Substitutions in an antibody Fv against a HigA family antidote protein

The target is a bacterial addiction module antidote protein of the HigA family: MLILWIAIKKGNSFVRRIIKNPITPGEMLKEEFLIPLKLTQRHFANHIGVDTKTINRVVKGRTALTPELAVKFAAAFSMNAEFWLNLQHAVDLWKIHKSGKNLPKPLIKAS

The starting Fv, numbered sequentially along each chain, is: VH: QVQLVQSGAEVKKPGSSVKVSCKASGYNIRSSTIHWVRQAPGQGLEWIGYIFLYFGEIEYNQKFKDKATITADESTNTAYMELSSLRSEDTAVYYCARINNVIAYWGQGTLVTVSS VL: DIQMTQSPSTLSASVGDRVTITCSASSSVNYIHWYQQKPGKAPKLLIYTTSNLASGVPARFSGSGSGTEFTLTISSLQPDDFATYYCHQFSNLPSTFGQGTKVEVK

Modelled complex:
């Protein structure tokens, strides 16, 4: 999608690098949506039919954004769910990178 | 409050370049999409491009691809647009704007005048 | 590129008039923003996502439409409403604005 409010292009997603210290979906929700719209977490949670504590945990970065919740966020703001999923993907990849775990050696040579 | 404050007016000679700054306060520009829009004297609004700093996404209107260079510096919370090879038809007010599907906050504009 | 065409380009009106401005897209867009701009000032957001009133904007402003046809309505024009109005799409790159509608004193 060219514009979902964020222009995350397919080409860039295929040459994806690790984004250091990524913005969590919760930070994005708070800073770019809730604060500008003067919405409380409680009001937003009620609107999308989830418990307020669920939204609070996501905003605080304590829990991952689930695909189900990403679809609800996207519906609420008239945008593509991939925007929210890509934010969570960046967080997940950074955690793995930061953990220092060894990756398997390639089975095939790329050329 | 959320503000975008742009650098001051510039008078430039043809063939030179100019770099317009757009400093954000009240939020971190890393999370937002900053658009650049121009308005020639007495004319409408024309989109130049945007930057989404978080993903490193920069897009240009093809008309401006060889004219404008959009950058940003998270450490100073500032977006930039540089215009090169200035001509008289580049005389315009240049705006930065934080736009998504639920908001639009505009800077005050920067007049760039190109004359010999 | 998606061309946004506003109608009319200029509108003469009196205080109290109902004013309707249309914006036609050359192909379907998901939604638009409407801006008000006064001389020497930056554009100001009036309506976001087609029909949502921006914070601090008077209730006499409203927006509607979908697909390729959108409208901005001022139910009873006030002296502060004499300005130029723009529609704006950013569903497709390049992002495009309508050419503007100047609302001026009759």
């Amino acid at each position: 999608m060219l514009i979902l409010w964020i222009a995350i292009k397919k080409g860039n997603s295929f040459v994806r690098r690790i984004i250091k210290n990524p913005i969590t979906p919760g930070e994005m929700l708070k800073e770019e949506f809730l604060i500008p719209l003067k919405l409380t977490q409680r009001h937003f949670a009620n609107h999308i039919g989830v418990d307020t504590k669920t939204i609070n945990r996501v905003v605080k970065g304590r829990t991952a954004l689930t695909p189900e919740l990403a679809v609800k966020f996207a519906a609420a703001f008239s945008m593509n769910a991939e925007f929210w999923l890509n934010l969570q993907h960046a967080v997940d990849l950074w955690k793995i990178h930061k953990s220092g775990k060894n990756l398997p050696k390639p089975l095939i040579k790329a050329s | 409050q959320v503000q975008l404050v742009q650098s001051g007016a510039e008078v430039k000679k043809p063939g030179s370049s100019v770099k317009v700054s757009c400093k954000a306060s009240g939020y971190n520009i890393r999370s937002s999409t900053i658009h650049w829009v121009r308005q020639a004297p007495g004319q409408g609004l024309e989109w130049i491009g945007y930057i989404f700093l978080y993903f490193g996404e920069i897009e240009y209107n093809q008309k401006f691809k060889d004219k404008a260079t959009i950058t940003a510096d998270e450490s100073t919370n500032t977006a930039y647009m540089e215009l090169s090879s200035l001509r008289s038809e580049d005389t315009a007010v240049y705006y930065c704007a934080r736009i998504n599907n639920v908001i639009a906050y505009w800077g005050q504009g920067t007049l760039v005048t190109v004359s010999s | 590129d998606i061309q946004m065409t506003q109608s009319p380009s200029t509108l003469s009106a009196s205080v109290g008039d109902r004013v309707t401005i249309t914006c036609s897209a050359s192909s379907s867009v998901n939604y638009i923003h409407w801006y008000q701009q006064k001389p020497g000032k930056a554009p100001k957001l009036l309506i976001y996502t087609t029909s949502n009133l921006a914070s601090g904007v008077p209730a006499r402003f409203s927006g509607s439409g979908s697909g390729t046809e959108f409208t901005l309505t001022i139910s009873s024009l006030q002296p502060d409403d004499f300005a130029t109005y723009y529609c704006h799409q950013f569903s497709n790159l390049p992002s495009t604005f309508g050419q503007g509608t100047k609302v001026e004193v009759k």

All structures and effects on binding here are computed predictions, not measurements.

Heavy-chain Tyr50Asp leaves predicted binding about the same. In CDR-H2, the tyrosine rests against target Ala7, whereas the aspartate finds no stable partner. The pose shifts and heavy-chain Phe55 gains a backbone hydrogen bond with target Arg17, which may offset the loss. The starting design remains the reference.

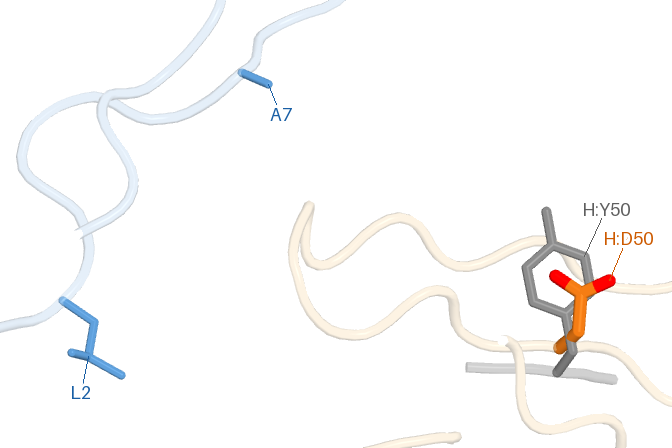
Heavy-chain Tyr50Asp near target Leu2 and Ala7, with the old side chain gray, the new one orange and target residues blue. Throughout, dashed lines are the polar contacts of just the one model drawn; the description keeps to bonds found in a majority of the models.

Heavy-chain Ile103Met with light-chain Ala54Tyr gives a better predicted binder, which becomes the reference. The CDR-H3 methionine lies against target Pro36, as the isoleucine did. The CDR-L2 tyrosine grazes the same proline, where alanine made no lasting contact, and neighbouring light-chain Ser55 now packs against target Lys38. Fuller coverage of this patch may explain the gain, though neither substitution can be credited alone.

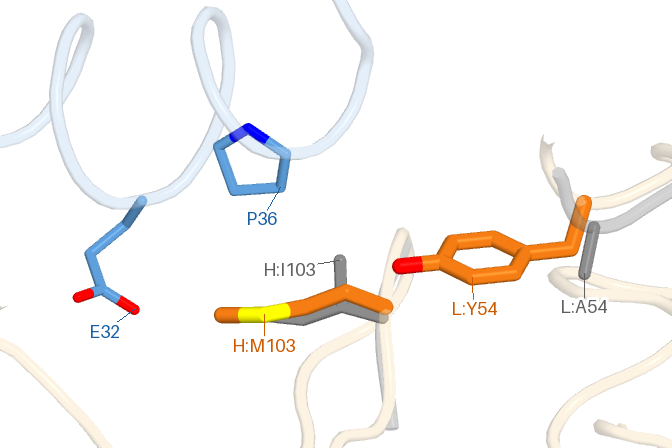
Heavy-chain Ile103Met and light-chain Ala54Tyr with target Glu32 and Pro36.

Heavy-chain Ser31Glu makes a poorer predicted binder. This CDR-H1 serine contacts target Met28 and hydrogen-bonds to Glu32. The glutamate reaches target Ile23 and Glu32 but loses that bond, and the pose shifts. Its negative charge sits close to target Glu27, Glu31 and Glu32, so repulsion is the likely cause.

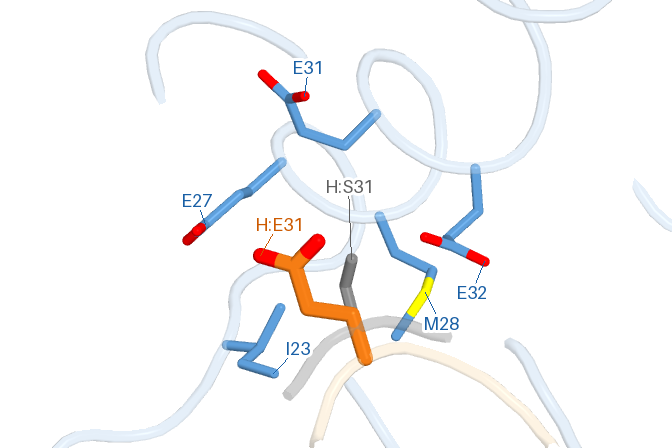
Heavy-chain Ser31Glu among target Ile23, Glu27, Met28, Glu31 and Glu32.

Heavy-chain Ser31Met is a better predicted binder and takes over as the reference. Methionine also gives up the serine's hydrogen bond, but spreads across target Ile23, Glu27, Met28, Glu31 and Glu32. A long, neutral side chain can presumably lie along the carbon portions of these glutamates without being repelled.

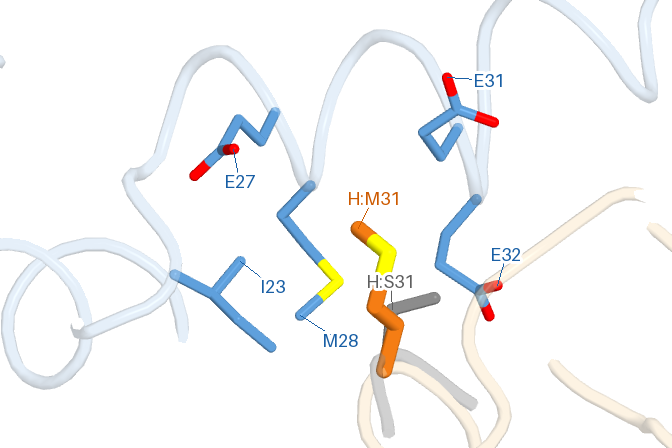
Heavy-chain Ser31Met among target Ile23, Glu27, Met28, Glu31 and Glu32.

With heavy-chain Arg30Tyr, predicted binding is essentially unchanged, and the reference stands. The CDR-H1 arginine hydrogen-bonds to the backbone of target Asn21 and leans on Ile23. Tyrosine keeps only the Ile23 contact, suggesting that the bond is dispensable when the packing survives.

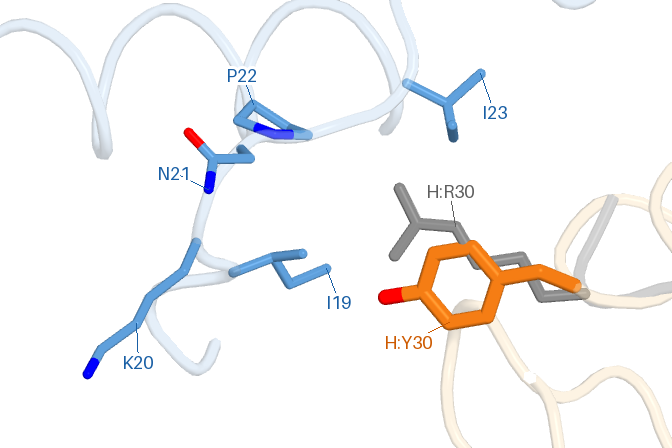
Heavy-chain Arg30Tyr beside target Ile19, Lys20, Asn21, Pro22 and Ile23.

Light-chain Asn92Val yields a comparable predicted binder and is not kept. Neither side chain at this CDR-L3 position engages the target consistently, so exchanging polar for hydrophobic probably has little to act on.

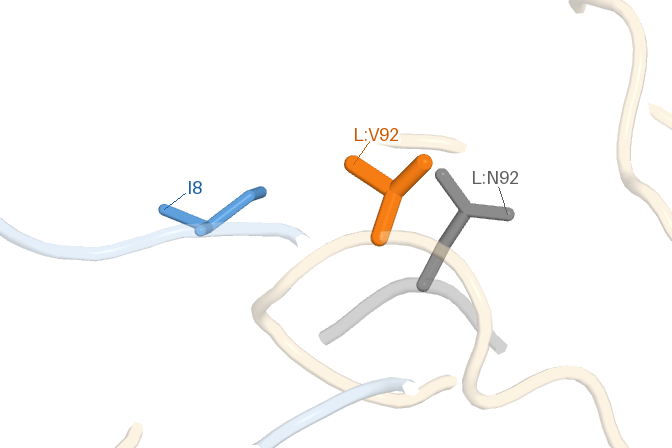
Light-chain Asn92Val with target Ile8.

Pairing heavy-chain Gly56Trp with light-chain Tyr54Met makes no appreciable predicted difference, so the reference holds. The CDR-H2 glycine just brushes target Arg17, and tryptophan, despite its size, finds no lasting contact. The light-chain methionine skims target Pro36 as the tyrosine did, while heavy-chain Met31 loses touch with target Glu27. Both substituted positions appear peripheral.

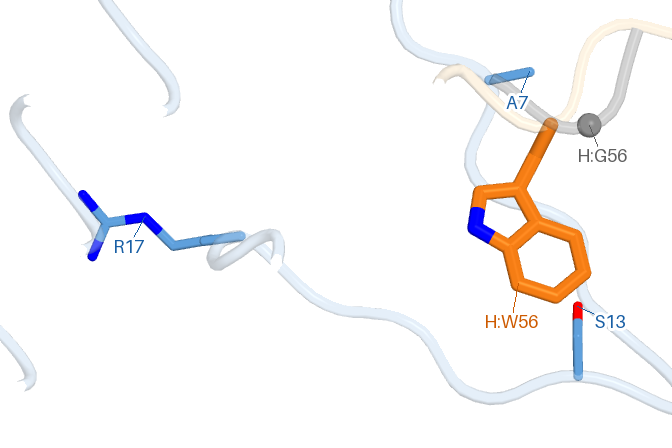
Heavy-chain Gly56Trp with target Ala7, Ser13 and Arg17.

Heavy-chain Val102Asp is a far poorer predicted binder. The CDR-H3 valine nestles against target Phe33 and Leu37, and with aspartate the complex cannot be modelled reliably. A carboxylate on this hydrophobic patch would have to shed water without gaining a partner, a plausible reason for so large a loss.

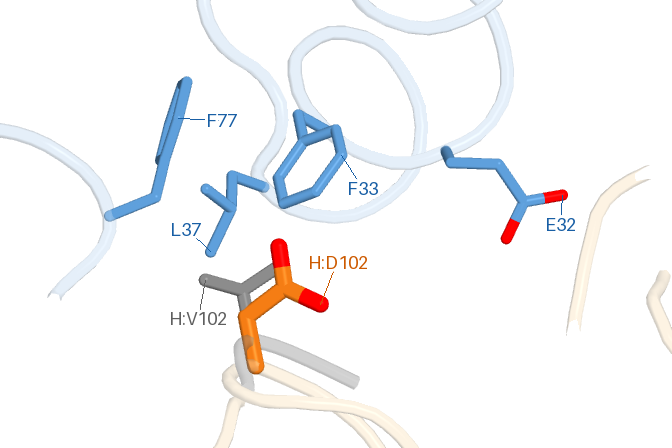
Heavy-chain Val102Asp with target Glu32, Phe33, Leu37 and Phe77.

Light-chain Asn92Gly together with light-chain Leu93Phe is an equivalent predicted binder, and neither substitution is carried forward. These CDR-L3 positions hold no steady contact with the target before or after. Nearby light-chain Phe90 picks up target Leu2, to little apparent effect.

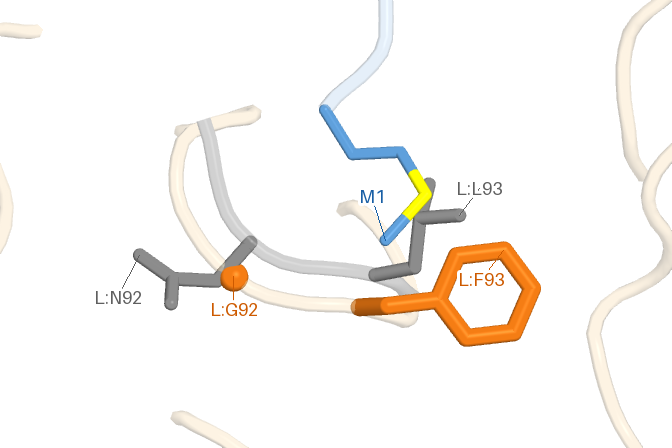
Light-chain Asn92Gly and Leu93Phe with target Met1.

Combining heavy-chain Phe55Ile and Arg98Lys produces a poorer predicted binder. In CDR-H2, the phenylalanine's packing against target Ile19 and Leu87 gives way to a backbone hydrogen bond with Arg17. In CDR-H3, lysine preserves the arginine's salt bridge to target Glu32 but not its hydrogen bond to the Glu31 backbone. The pose shifts, and light-chain Ser55 no longer packs against target Lys38. Either substitution could be responsible.

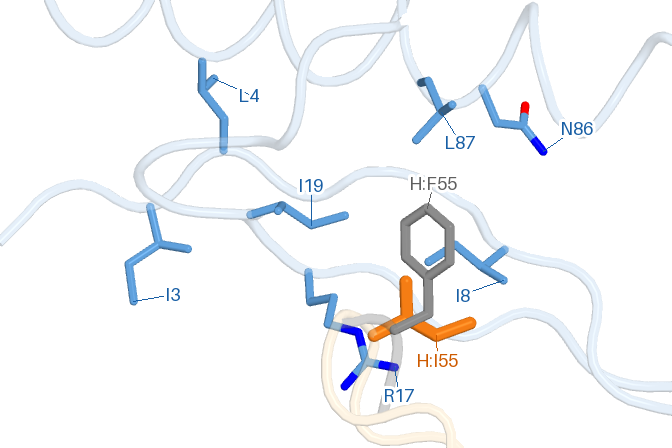
Heavy-chain Phe55Ile with target Ile3, Leu4, Ile8, Arg17, Ile19, Asn86 and Leu87.

Heavy-chain Thr33Lys plus light-chain Ser55Trp makes a better predicted binder, and both enter the reference. The CDR-H1 position has no stable target contact as threonine or lysine. Tryptophan, like serine, lies against target Lys38, and its broad ring could cover more of that long side chain, though its contribution is not isolated. The gain comes despite heavy-chain Phe55 losing target Ile19.

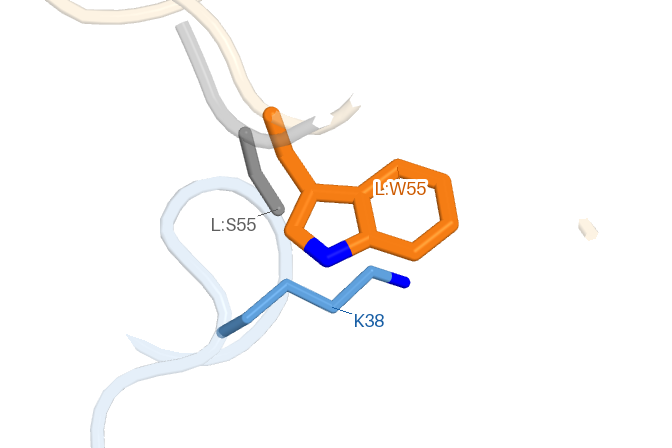
Light-chain Ser55Trp beside target Lys38.

Heavy-chain Ser32Tyr results in a far poorer predicted binder. The CDR-H1 serine makes only glancing contact with target Glu32, yet with tyrosine no dependable binding pose emerges. There may simply be no room for a ring.

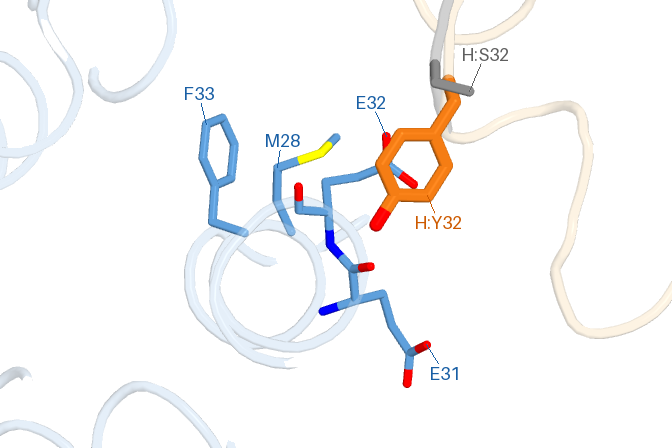
Heavy-chain Ser32Tyr, laid onto the earlier design's pose, with target Met28, Glu31, Glu32 and Phe33.

The design with heavy-chain Arg30Asn and Asn101Trp is a much poorer predicted binder. Asn30 loses the hydrogen bond to target Asn21 and hardly reaches Ile23. In CDR-H3, Trp101 packs against target Phe33 and Met79 but forfeits the asparagine's hydrogen bond to the Phe77 backbone. Arg30Tyr tolerated losing the Asn21 bond, so suspicion falls on position 101 or the weakened Ile23 packing.

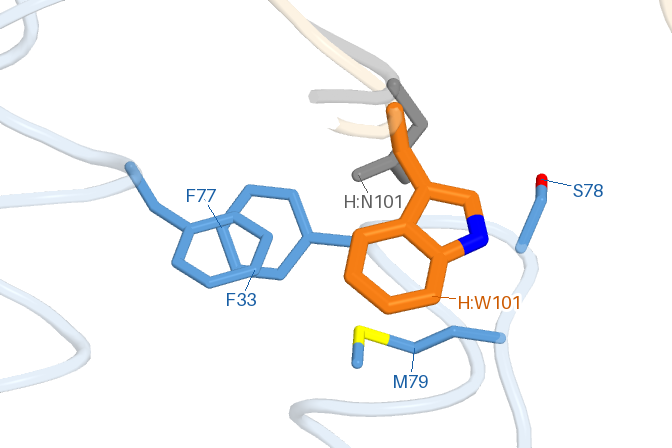
Heavy-chain Asn101Trp with target Phe33, Phe77, Ser78 and Met79.

Heavy-chain Ser32Arg gives a far poorer predicted binder. Arginine might seem a natural partner for target Glu32, which the serine only grazes, but no trustworthy pose is found. Since tyrosine does the same, size is a likelier explanation than charge.

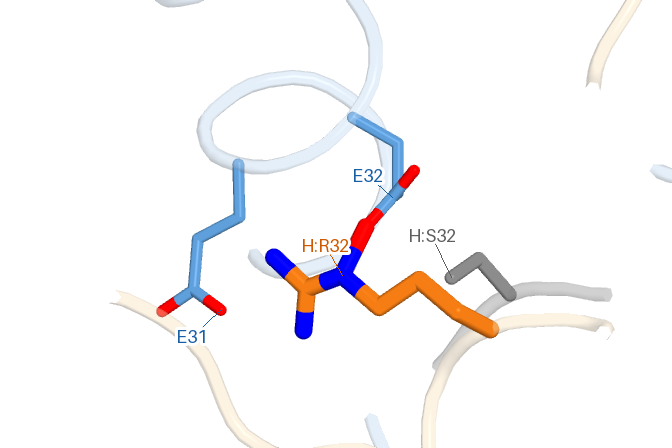
Heavy-chain Ser32Arg with target Glu31 and Glu32.

Heavy-chain Gly56Ser with heavy-chain Asn100Met is a much poorer predicted binder. Position 56 has no steady target contact either way. In CDR-H3, methionine trades the asparagine's hydrogen bond to the target Glu32 backbone for packing against Met28, Glu32, Phe33 and Phe83, and heavy-chain Asn101 loses its bond to target Phe77. Heavy-chain Ser32 gains a hydrogen bond to target Glu32, and heavy-chain Phe55 reaches target Ile19 and Asn86. These additions apparently cannot replace the lost backbone bonds, although Asn100Met is not tested alone.

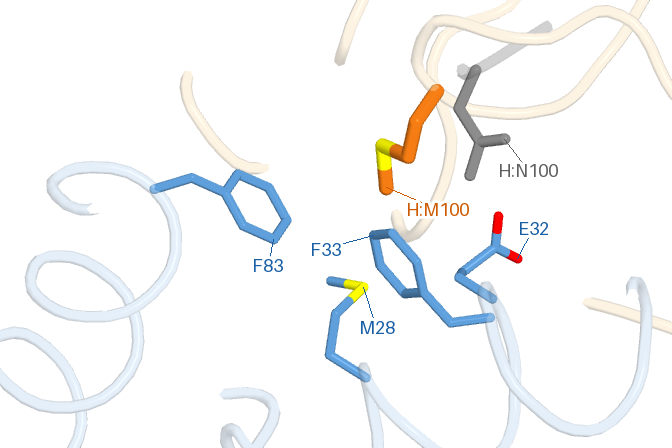
Heavy-chain Asn100Met with target Met28, Glu32, Phe33 and Phe83.

The best design carries heavy-chain Ser31Met, Thr33Lys and Ile103Met with light-chain Ala54Tyr and Ser55Trp. It is a far better predicted binder than the starting Fv, with moderate confidence in the modelled interface.

Its sequence is: VH: QVQLVQSGAEVKKPGSSVKVSCKASGYNIRMSKIHWVRQAPGQGLEWIGYIFLYFGEIEYNQKFKDKATITADESTNTAYMELSSLRSEDTAVYYCARINNVMAYWGQGTLVTVSS VL: DIQMTQSPSTLSASVGDRVTITCSASSSVNYIHWYQQKPGKAPKLLIYTTSNLYWGVPARFSGSGSGTEFTLTISSLQPDDFATYYCHQFSNLPSTFGQGTKVEVK

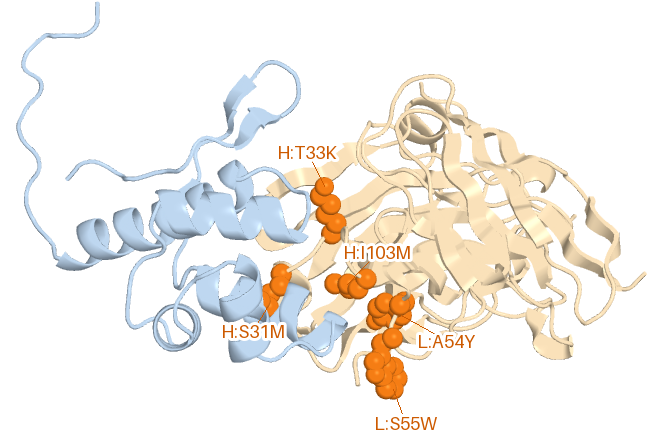
The final complex, with the target pale blue, the binder pale orange and side chains that differ from the start as orange spheres.

Against this target, the predictions favor a CDR-H3 that combines hydrophobic packing with polar anchors. Heavy-chain Val102 covers target Phe33 and Leu37, and Met103 covers Pro36. Heavy-chain Arg98 pairs with target Glu32 and bonds to the Glu31 backbone, while heavy-chain Asn100 and Asn101 bond to the target backbone at Glu32 and Phe77. All three anchors look worth keeping, though each is changed only alongside another substitution.

Around this core, the predictions favor a long, neutral side chain at heavy-chain 31, a small one at 32, and one at 30 large enough to reach target Ile23. In the final model, heavy-chain Tyr54 covers target Ile19, Pro22, Ile23 and Leu87, and heavy-chain Phe52 and Phe55 meet target Phe83. Light-chain Tyr48 and Trp55 add aromatic packing against target Leu37 and Lys38. The predictions argue against negative charge at heavy-chain 31 or 102, bulk at heavy-chain 32, and trading CDR-H3's hydrogen bonds for extra hydrophobic contact.